# Fitting a minibinder to a cystatin-B-like protein

The target was a cystatin-B-like protein from Comatulida, the feather stars, and its partner was a helical minibinder of 79 residues.

Target sequence: MAEPQMQATSRPMLGAVSDPAPANAEIQAMIEKVKDSVEKKVDRKLPVYKATQFCSQTVNGYKFFVKVDVGDNKFIHLELYKAISGELTLNSVEDNKTETDTLKK

Starting binder: DEEEIERIKRYFRNKLIEIYRFAAPNLSKENAREFIKASVIVLKQQIYNYAKENGLEEYIDELYDFIEDIRDRLLEKLQ

Computed backbone of the complex, before any changes:
């Protein structure tokens, strides 16, 4: 399909948000770096904290949208920003998600 | 098919080389290393989505190993 090139030209600064893929060790390592901040935002400890899937988006750097299993069939959604400099920022946490809730785009 | 897998490997290798060629002269070594690592996370997601769309799921682990090997070699150049 020719649309990936045309999408890039119709949105000159931003890429499209990807379809979800299964999480991997690299995504798990990334969300571990912000776990303390996540726990503060949800106001509780998260002894279960396992990334299950993610989407990404090319911006000036990368955004990552991560679905995290927090136990008892409960999930949270994280939005992370990884700057070109390597700085990692936790932009938002959405609590009280289910396994089937759509990961944010 | 083996021929298509080789084309996919060349495509993703070329993408990662382009990223390296941007990062190495324009960022500090530490920042270039972080950018390459993040880029590989994104490239692996693209591999997964392409393979799933095209009935190539059995090759995903092989393609991941391939791009990870290139990542590791490039990170060595940035130590």
């Amino acid at each position: 399909m020719a649309e990936p090139q045309m999408q890039a030209t119709s949105r000159p600064m931003l890429g499209a948000v990807s379809d979800p893929a299964p999480a991997n060790a690299e995504i798990q390592a990334m969300i571990e770096k912000v776990k303390d901040s996540v726990e503060k935002k949800v106001d509780r400890k998260l002894p279960v904290y396992k990334a299950t899937q993610f989407c990404s988006q090319t911006v000036n750097g990368y955004k990552f949208f991560v679905k995290v299993d927090v136990g008892d069939n409960k999930f949270i959604h994280l939005e992370l920003y990884k700057a070109i400099s390597g700085e990692l920022t936790l932009n938002s946490v959405e609590d009280n998600k289910t396994e089937t809730d759509t990961l944010k785009k | 098919d083996e021929e298509e897998i080789e084309r996919i490997k060349r495509y993703f290798r070329n993408k990662l080389i382009e990223i390296y060629r941007f990062a190495a002269p324009n960022l500090s070594k530490e920042n270039a290393r972080e950018f390459i690592k993040a880029s590989v996370i994104v490239l692996k997601q693209q591999i997964y989505n392409y393979a799933k769309e095209n009935g190539l799921e059995e090759y995903i682990d092989e393609l991941y190993d391939f791009i990870e090997d290139i990542r590791d070699r490039l990170l060595e150049k940035l130590q």

Every verdict on binding, like every structure, came from prediction rather than measurement.

The site centered on the target's aromatic strand residues Phe54, Tyr62 and Phe64, beside a helix carrying Glu26 and Ile27. Two target loops flanked it, one around Asp19 to Pro22 and the other at Ile84 and Ser85. The binder laid its second helix across this surface. Each trial made replacements in the current lead, initially the starting binder, and was compared with it.

## The second helix and its neighbors

Trial 1 changed asparagine 31 to glutamine, glutamate 34 to asparagine and phenylalanine 35 to leucine. It ranked far worse. In the lead, Asn31 touched target Ser85, Glu34 formed a salt bridge with target Lys82, and Phe35 rested against target Tyr62 and Ile84. The variant could not be placed reliably, so blaming the lost charge or ring was only an inference.

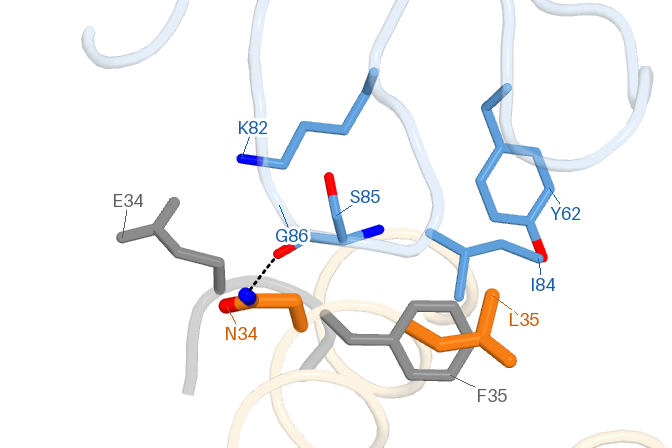
Glutamate 34 to asparagine and phenylalanine 35 to leucine, with old side chains gray, new ones orange, and target residues including Tyr62, Lys82 and Ile84 blue. Dashes in these pictures mark polar contacts in a single prediction; the discussion ignores those that don't recur across predictions.

Trial 2 combined phenylalanine 35 to valine, isoleucine 41 to valine and glutamate 68 to glutamine, giving a much poorer predicted binder. Ile41 had nestled among target Glu26, Ile27, Phe54 and Phe64, while Glu68, on the third helix, sat near the like-charged target Glu26. No dependable arrangement emerged. Shrinking two hydrophobic side chains perhaps outweighed any relief from repulsion.

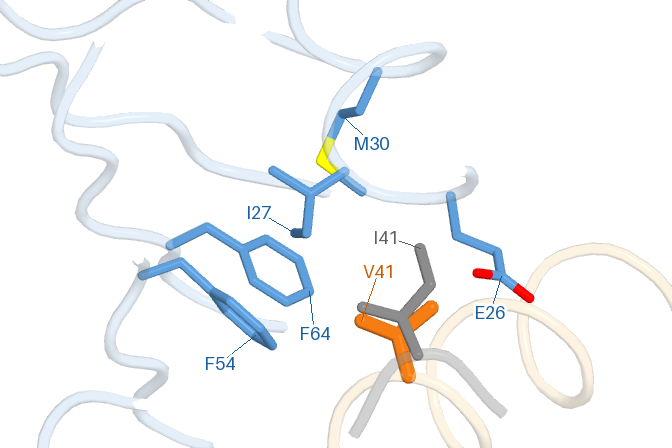
Isoleucine 41 to valine, beside target Ile27, Phe54 and Phe64.

In trial 3, glutamate 34 to arginine, phenylalanine 35 to tyrosine and tyrosine 48 to phenylalanine were computed to be strongly unfavorable. Tyr48 had lain against target Ala21 and Pro22. Arginine would have brought a positive charge toward target Lys82, but the new contacts were uncertain and no replacement could be singled out.

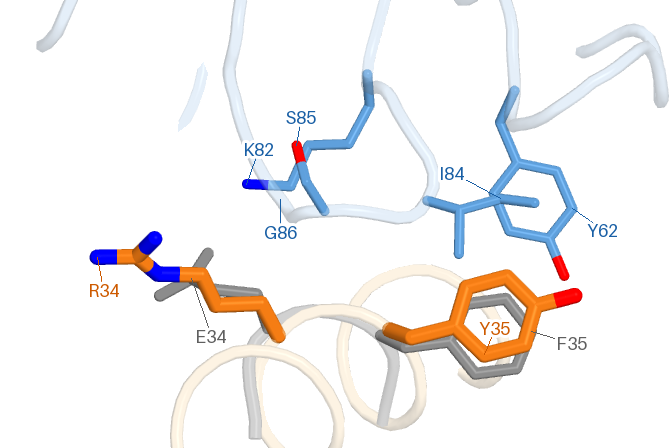
Phenylalanine 35 to tyrosine and glutamate 34 to arginine, near target Tyr62, Lys82 and Ile84.

Trial 4 took lysine 44 to arginine, tyrosine 48 to aspartate and glutamate 68 to histidine. The set was predicted to diminish binding sharply. Lys44 had paired with target Glu26, which arginine could in principle also do, whereas aspartate seemed a poor substitute for a ring against target Pro22. The model was too uncertain to confirm either idea.

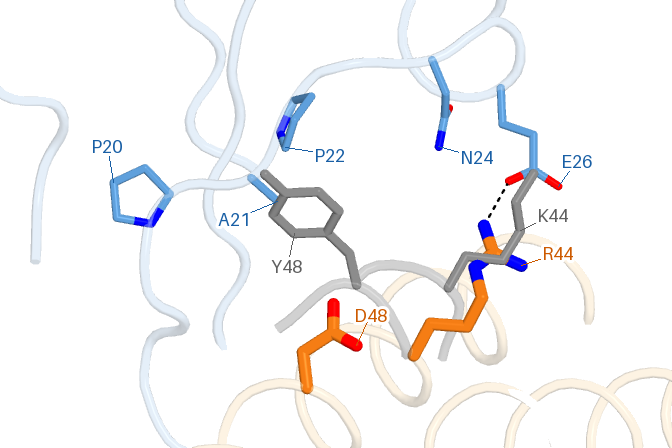
Lysine 44 to arginine and tyrosine 48 to aspartate, with target Ala21, Pro22 and Glu26.

Trial 5, glutamine 46 to glutamate, ranked about the same and was not kept. Neither side chain held a steady contact with the target, which probably explained why the added charge mattered little.

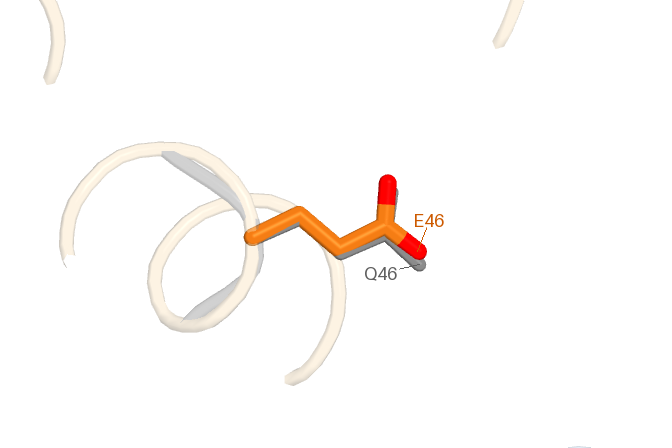
Glutamine 46 to glutamate, with the old binder overlaid on the new pose and no target residue close enough to draw.

Trial 6 brought asparagine 31 to glycine, glutamate 34 to arginine and tyrosine 48 to lysine, and ranked far worse. The old side chains had met target Ser85, Lys82 and Pro22, respectively; the new ones could not be located with confidence. Glycine may have loosened the helix, and the charge reversal may have repelled Lys82.

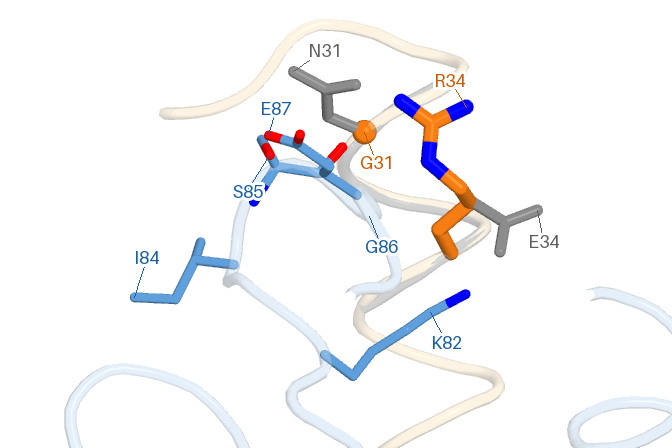
Glutamate 34 to arginine and asparagine 31 to glycine, overlaid on the earlier pose near target Lys82 and Ser85.

Trial 7 made one replacement, isoleucine 41 to tyrosine, and produced a far poorer predicted binder. Isoleucine had fitted against target Ile27, Phe54 and Phe64, but with tyrosine no convincing complex formed. The long ring with its polar tip was probably too much for that hydrophobic space.

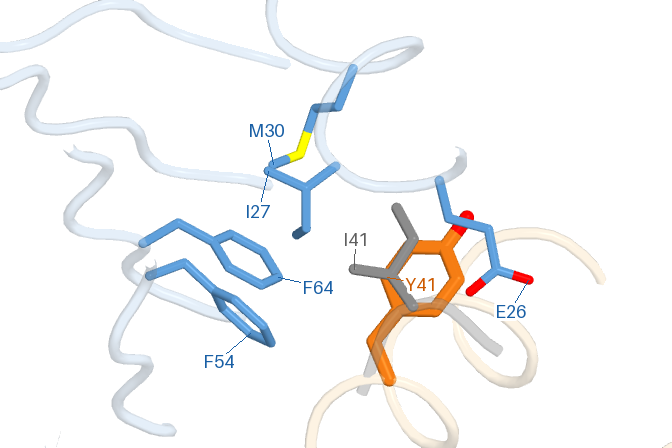
Isoleucine 41 to tyrosine, among target Ile27, Met30, Phe54 and Phe64.

Trial 8 joined tyrosine 48 to valine, asparagine 49 to lysine and glutamate 68 to histidine. This was computed to be highly unfavorable. It removed both the ring against target Pro22 and the amide that hydrogen-bonded to the backbone of target Asp19. Either loss could have mattered, and the variant's placement remained unresolved.

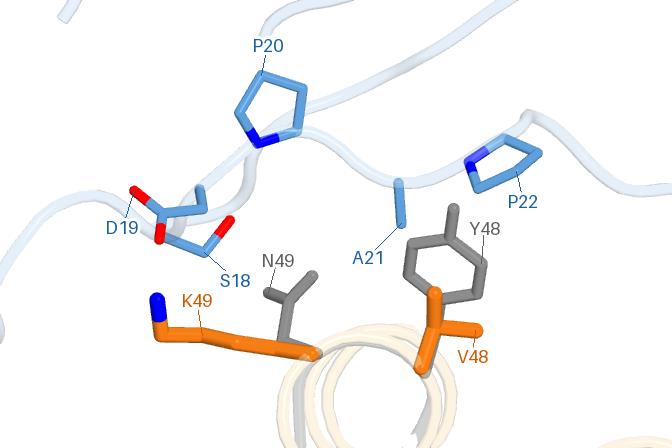
Asparagine 49 to lysine and tyrosine 48 to valine, overlaid on the earlier pose beside target Ser18 through Pro22.

## Beside the target's Ile84 loop

Trial 9 changed glutamate 2 to arginine, phenylalanine 35 to tyrosine and glutamate 53 to arginine. It ranked better and became the current lead. Tyr35 preserved the aromatic packing against target Tyr62 and Ile84, while positions 2 and 53, on the first and second helices, had no steady target contact before or after. Binder Asn49 gained packing against target Asp19, and binder Gln45 lost its hydrogen bond to that residue's backbone. These contacts did not clearly explain the gain, though the result suggested that Tyr35 alone had not caused trial 3's decline.

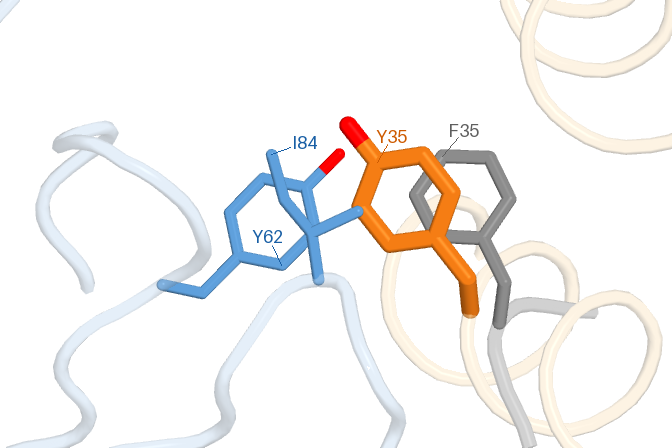
Phenylalanine 35 to tyrosine, with target Tyr62 and Ile84.

Trial 10, asparagine 31 to serine, was predicted to boost binding and was carried forward into the current lead. Both side chains touched target Ser85 and hydrogen-bonded to its backbone, while binder Phe22 lost contact with target Ile84. The smaller serine may have made the same bond more comfortably, but the contacts offered no clear reason.

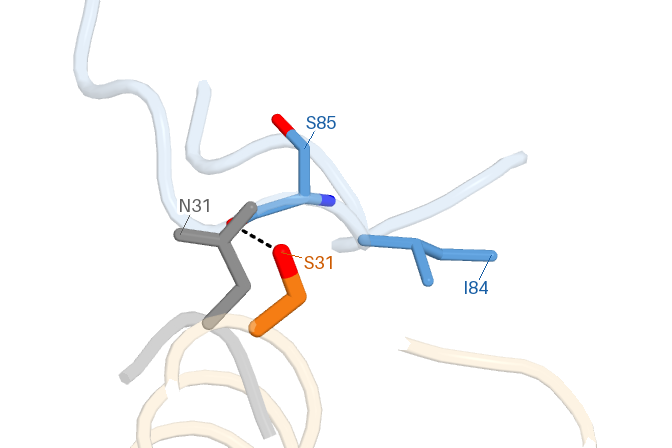
Asparagine 31 to serine, next to target Ile84 and Ser85.

## The aromatic center and its borders

With glutamine 46 to glutamate, tyrosine 48 to leucine and tyrosine 50 to phenylalanine, trial 11 ranked far worse. Position 46 went from grazing target Met6 to grazing target Ser10 and Pro12, and position 50 stayed against Met6. Leu48 still reached target Ala21 but lost Pro22. Aromatic rings stack well on proline, so that loss was a plausible contributor.

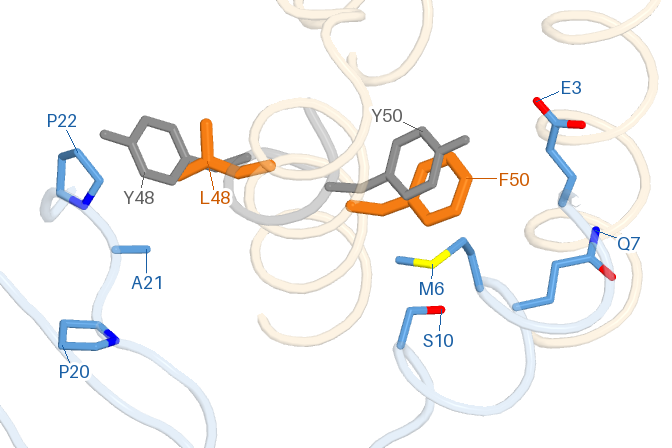
Tyrosine 48 to leucine and tyrosine 50 to phenylalanine, with target Met6, Ala21 and Pro22.

Trial 12 tested serine 39 to aspartate, tyrosine 48 to phenylalanine and glutamate 68 to aspartate. The result was a much poorer predicted binder. Yet Asp39 retained the hydrogen bond and packing with target Tyr62, Phe48 retained both loop contacts, and Asp68 no longer approached target Glu26. Binder Lys15 did come near the like-charged target Arg11. Partly burying a charge at position 39 may have been costly, although the contacts left this unsettled.

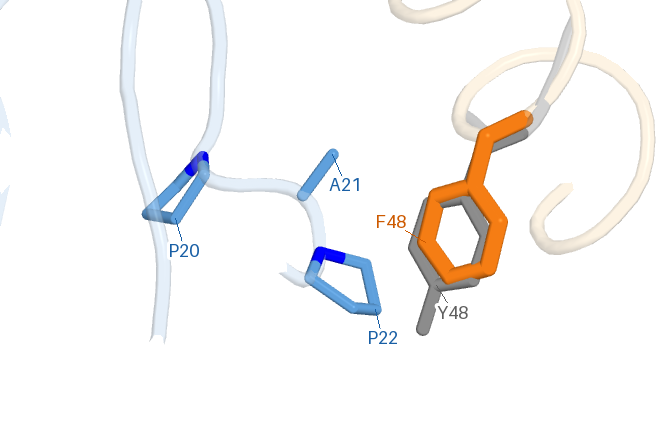
Tyrosine 48 to phenylalanine, beside target Pro20, Ala21 and Pro22.

In trial 13, valine 42 to isoleucine, asparagine 49 to aspartate and arginine 53 to threonine were predicted to diminish binding greatly. Position 42 still lay against target Tyr62 and Phe64. Arg53 had formed a salt bridge with target Asp19 in the current lead, and both this and Asn49's bond to the Asp19 backbone disappeared. Binder Gln45 picked up a bond to that backbone but lost its hold on target Cys55 and the Ser56 backbone. A more negative surface probably suited this acidic loop poorly.

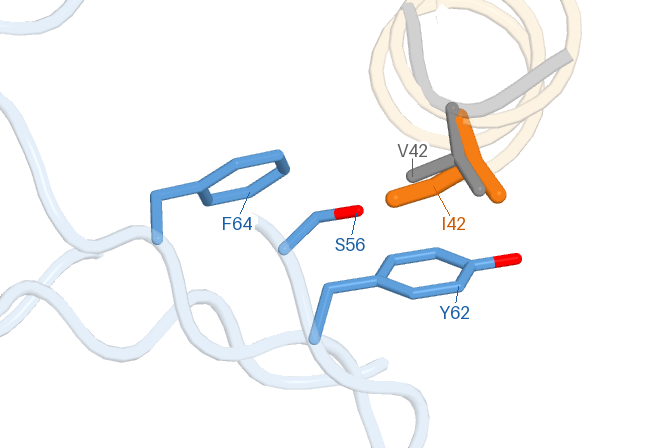
Valine 42 to isoleucine, with target Ser56, Tyr62 and Phe64.

Trial 14, arginine 13 to glutamate, left the ranking essentially unchanged, and the lead stood. This first-helix position had no lasting target contact with either charge.

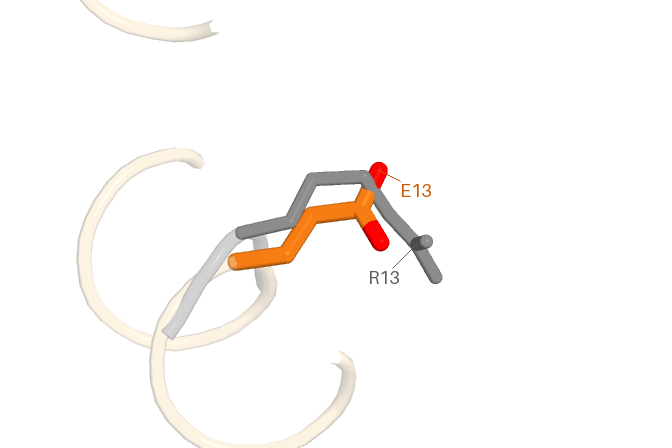
Arginine 13 to glutamate, with no target residue near enough to show.

Trial 15 changed arginine 7 to leucine, isoleucine 41 to leucine and glutamine 46 to serine, and was computed to be unfavorable. Position 7 stayed out of contact, and position 46 lost its faint touch on target Met6. Binder Ile8 now met Met6, and binder Lys15 neared target Arg11. Leu41 kept its other neighbors but lost target Ile27, hinting that side-chain branching mattered here, though that replacement was not isolated.

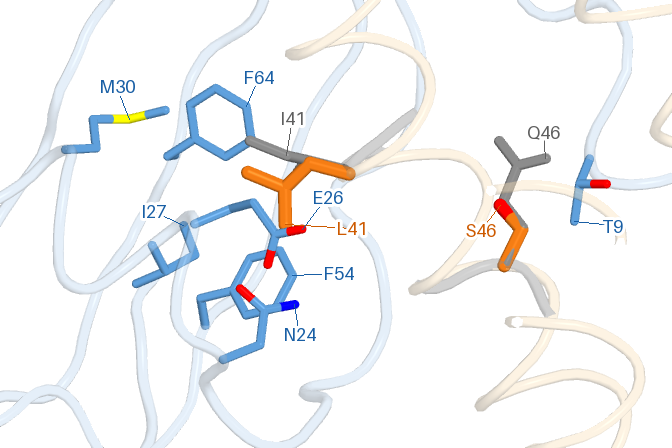
Isoleucine 41 to leucine and glutamine 46 to serine, with target Ile27, Phe54 and Phe64.

Trial 16, arginine 71 to asparagine, ranked worse. Arginine had reached from the third helix to form a salt bridge with target Glu26, and the short, neutral asparagine made no steady contact. New contacts from binder Phe22, Glu34 and Ala38 to target Ile84, Lys33 and Phe64, respectively, apparently did not compensate.

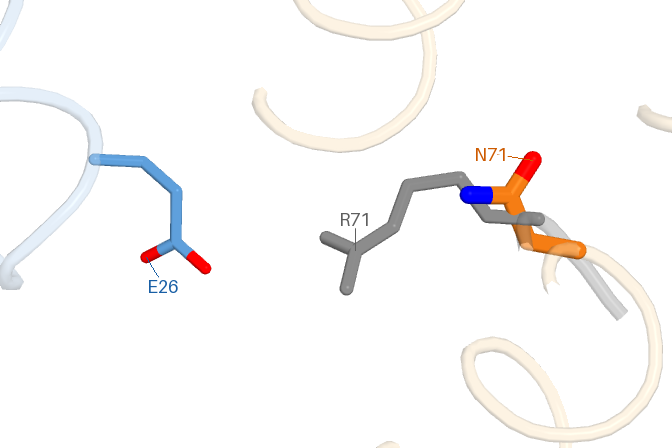
Arginine 71 to asparagine, with target Glu26.

Trial 17 changed serine 39 to valine, which was predicted to diminish binding severely. Valine still touched target Tyr62 but could not reproduce serine's hydrogen bond. The binder shifted, and its Tyr35 lost contact with Tyr62. Together with trial 12, this suggested a need for something small, polar and uncharged.

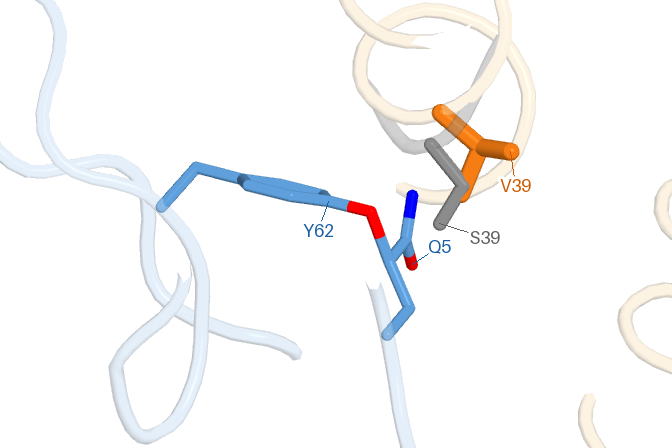
Serine 39 to valine, near target Gln5 and Tyr62.

## The interface as a whole

The best design came from trial 10 and ranked far better than the start. It carried glutamate 2 to arginine, asparagine 31 to serine, phenylalanine 35 to tyrosine and glutamate 53 to arginine.

Final binder: DREEIERIKRYFRNKLIEIYRFAAPNLSKESAREYIKASVIVLKQQIYNYAKRNGLEEYIDELYDFIEDIRDRLLEKLQ

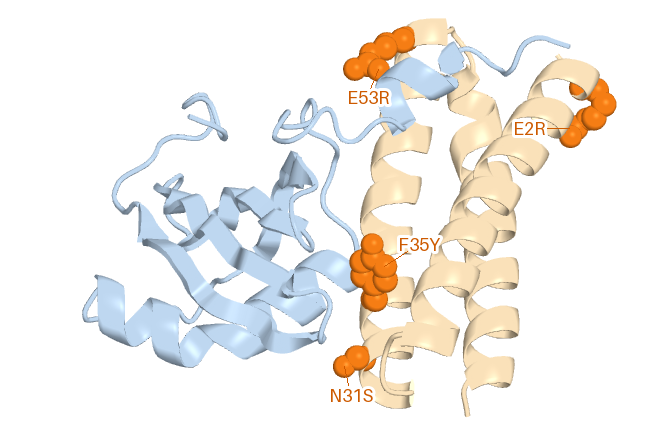
The final complex, with the target pale blue, the binder pale orange and the side chains that differ from the start as orange spheres.

What did this target want? The predictions favored a helix fitted closely to its aromatic center, with binder Ala38, Ile41 and Val42 supplying compact hydrophobic surfaces. Single replacements gave the clearest preferences: isoleucine over tyrosine at 41, serine over valine at 39 beside target Tyr62, serine over asparagine at 31 beside target Ser85, and arginine over asparagine at 71 opposite target Glu26.

Grouped replacements gave more tentative support to an aromatic ring at binder positions 35 and 48, an acid at 34 facing target Lys82, and Asn49 and Arg53 facing target Asp19. In the modelled complex, binder Lys44 also paired with target Glu26, the never-replaced Gln45 hydrogen-bonded to target Ser18 and Ser56, and binder Tyr11, Phe12 and Tyr50 gathered around target Met6.

The predictions argued against a bulky ring at binder position 41, removing the hydroxyl at 39 or giving up the long positive side chain at 71. Less certainly, they favored keeping a ring over target Pro22 and keeping like charges away from target Lys82 and Asp19.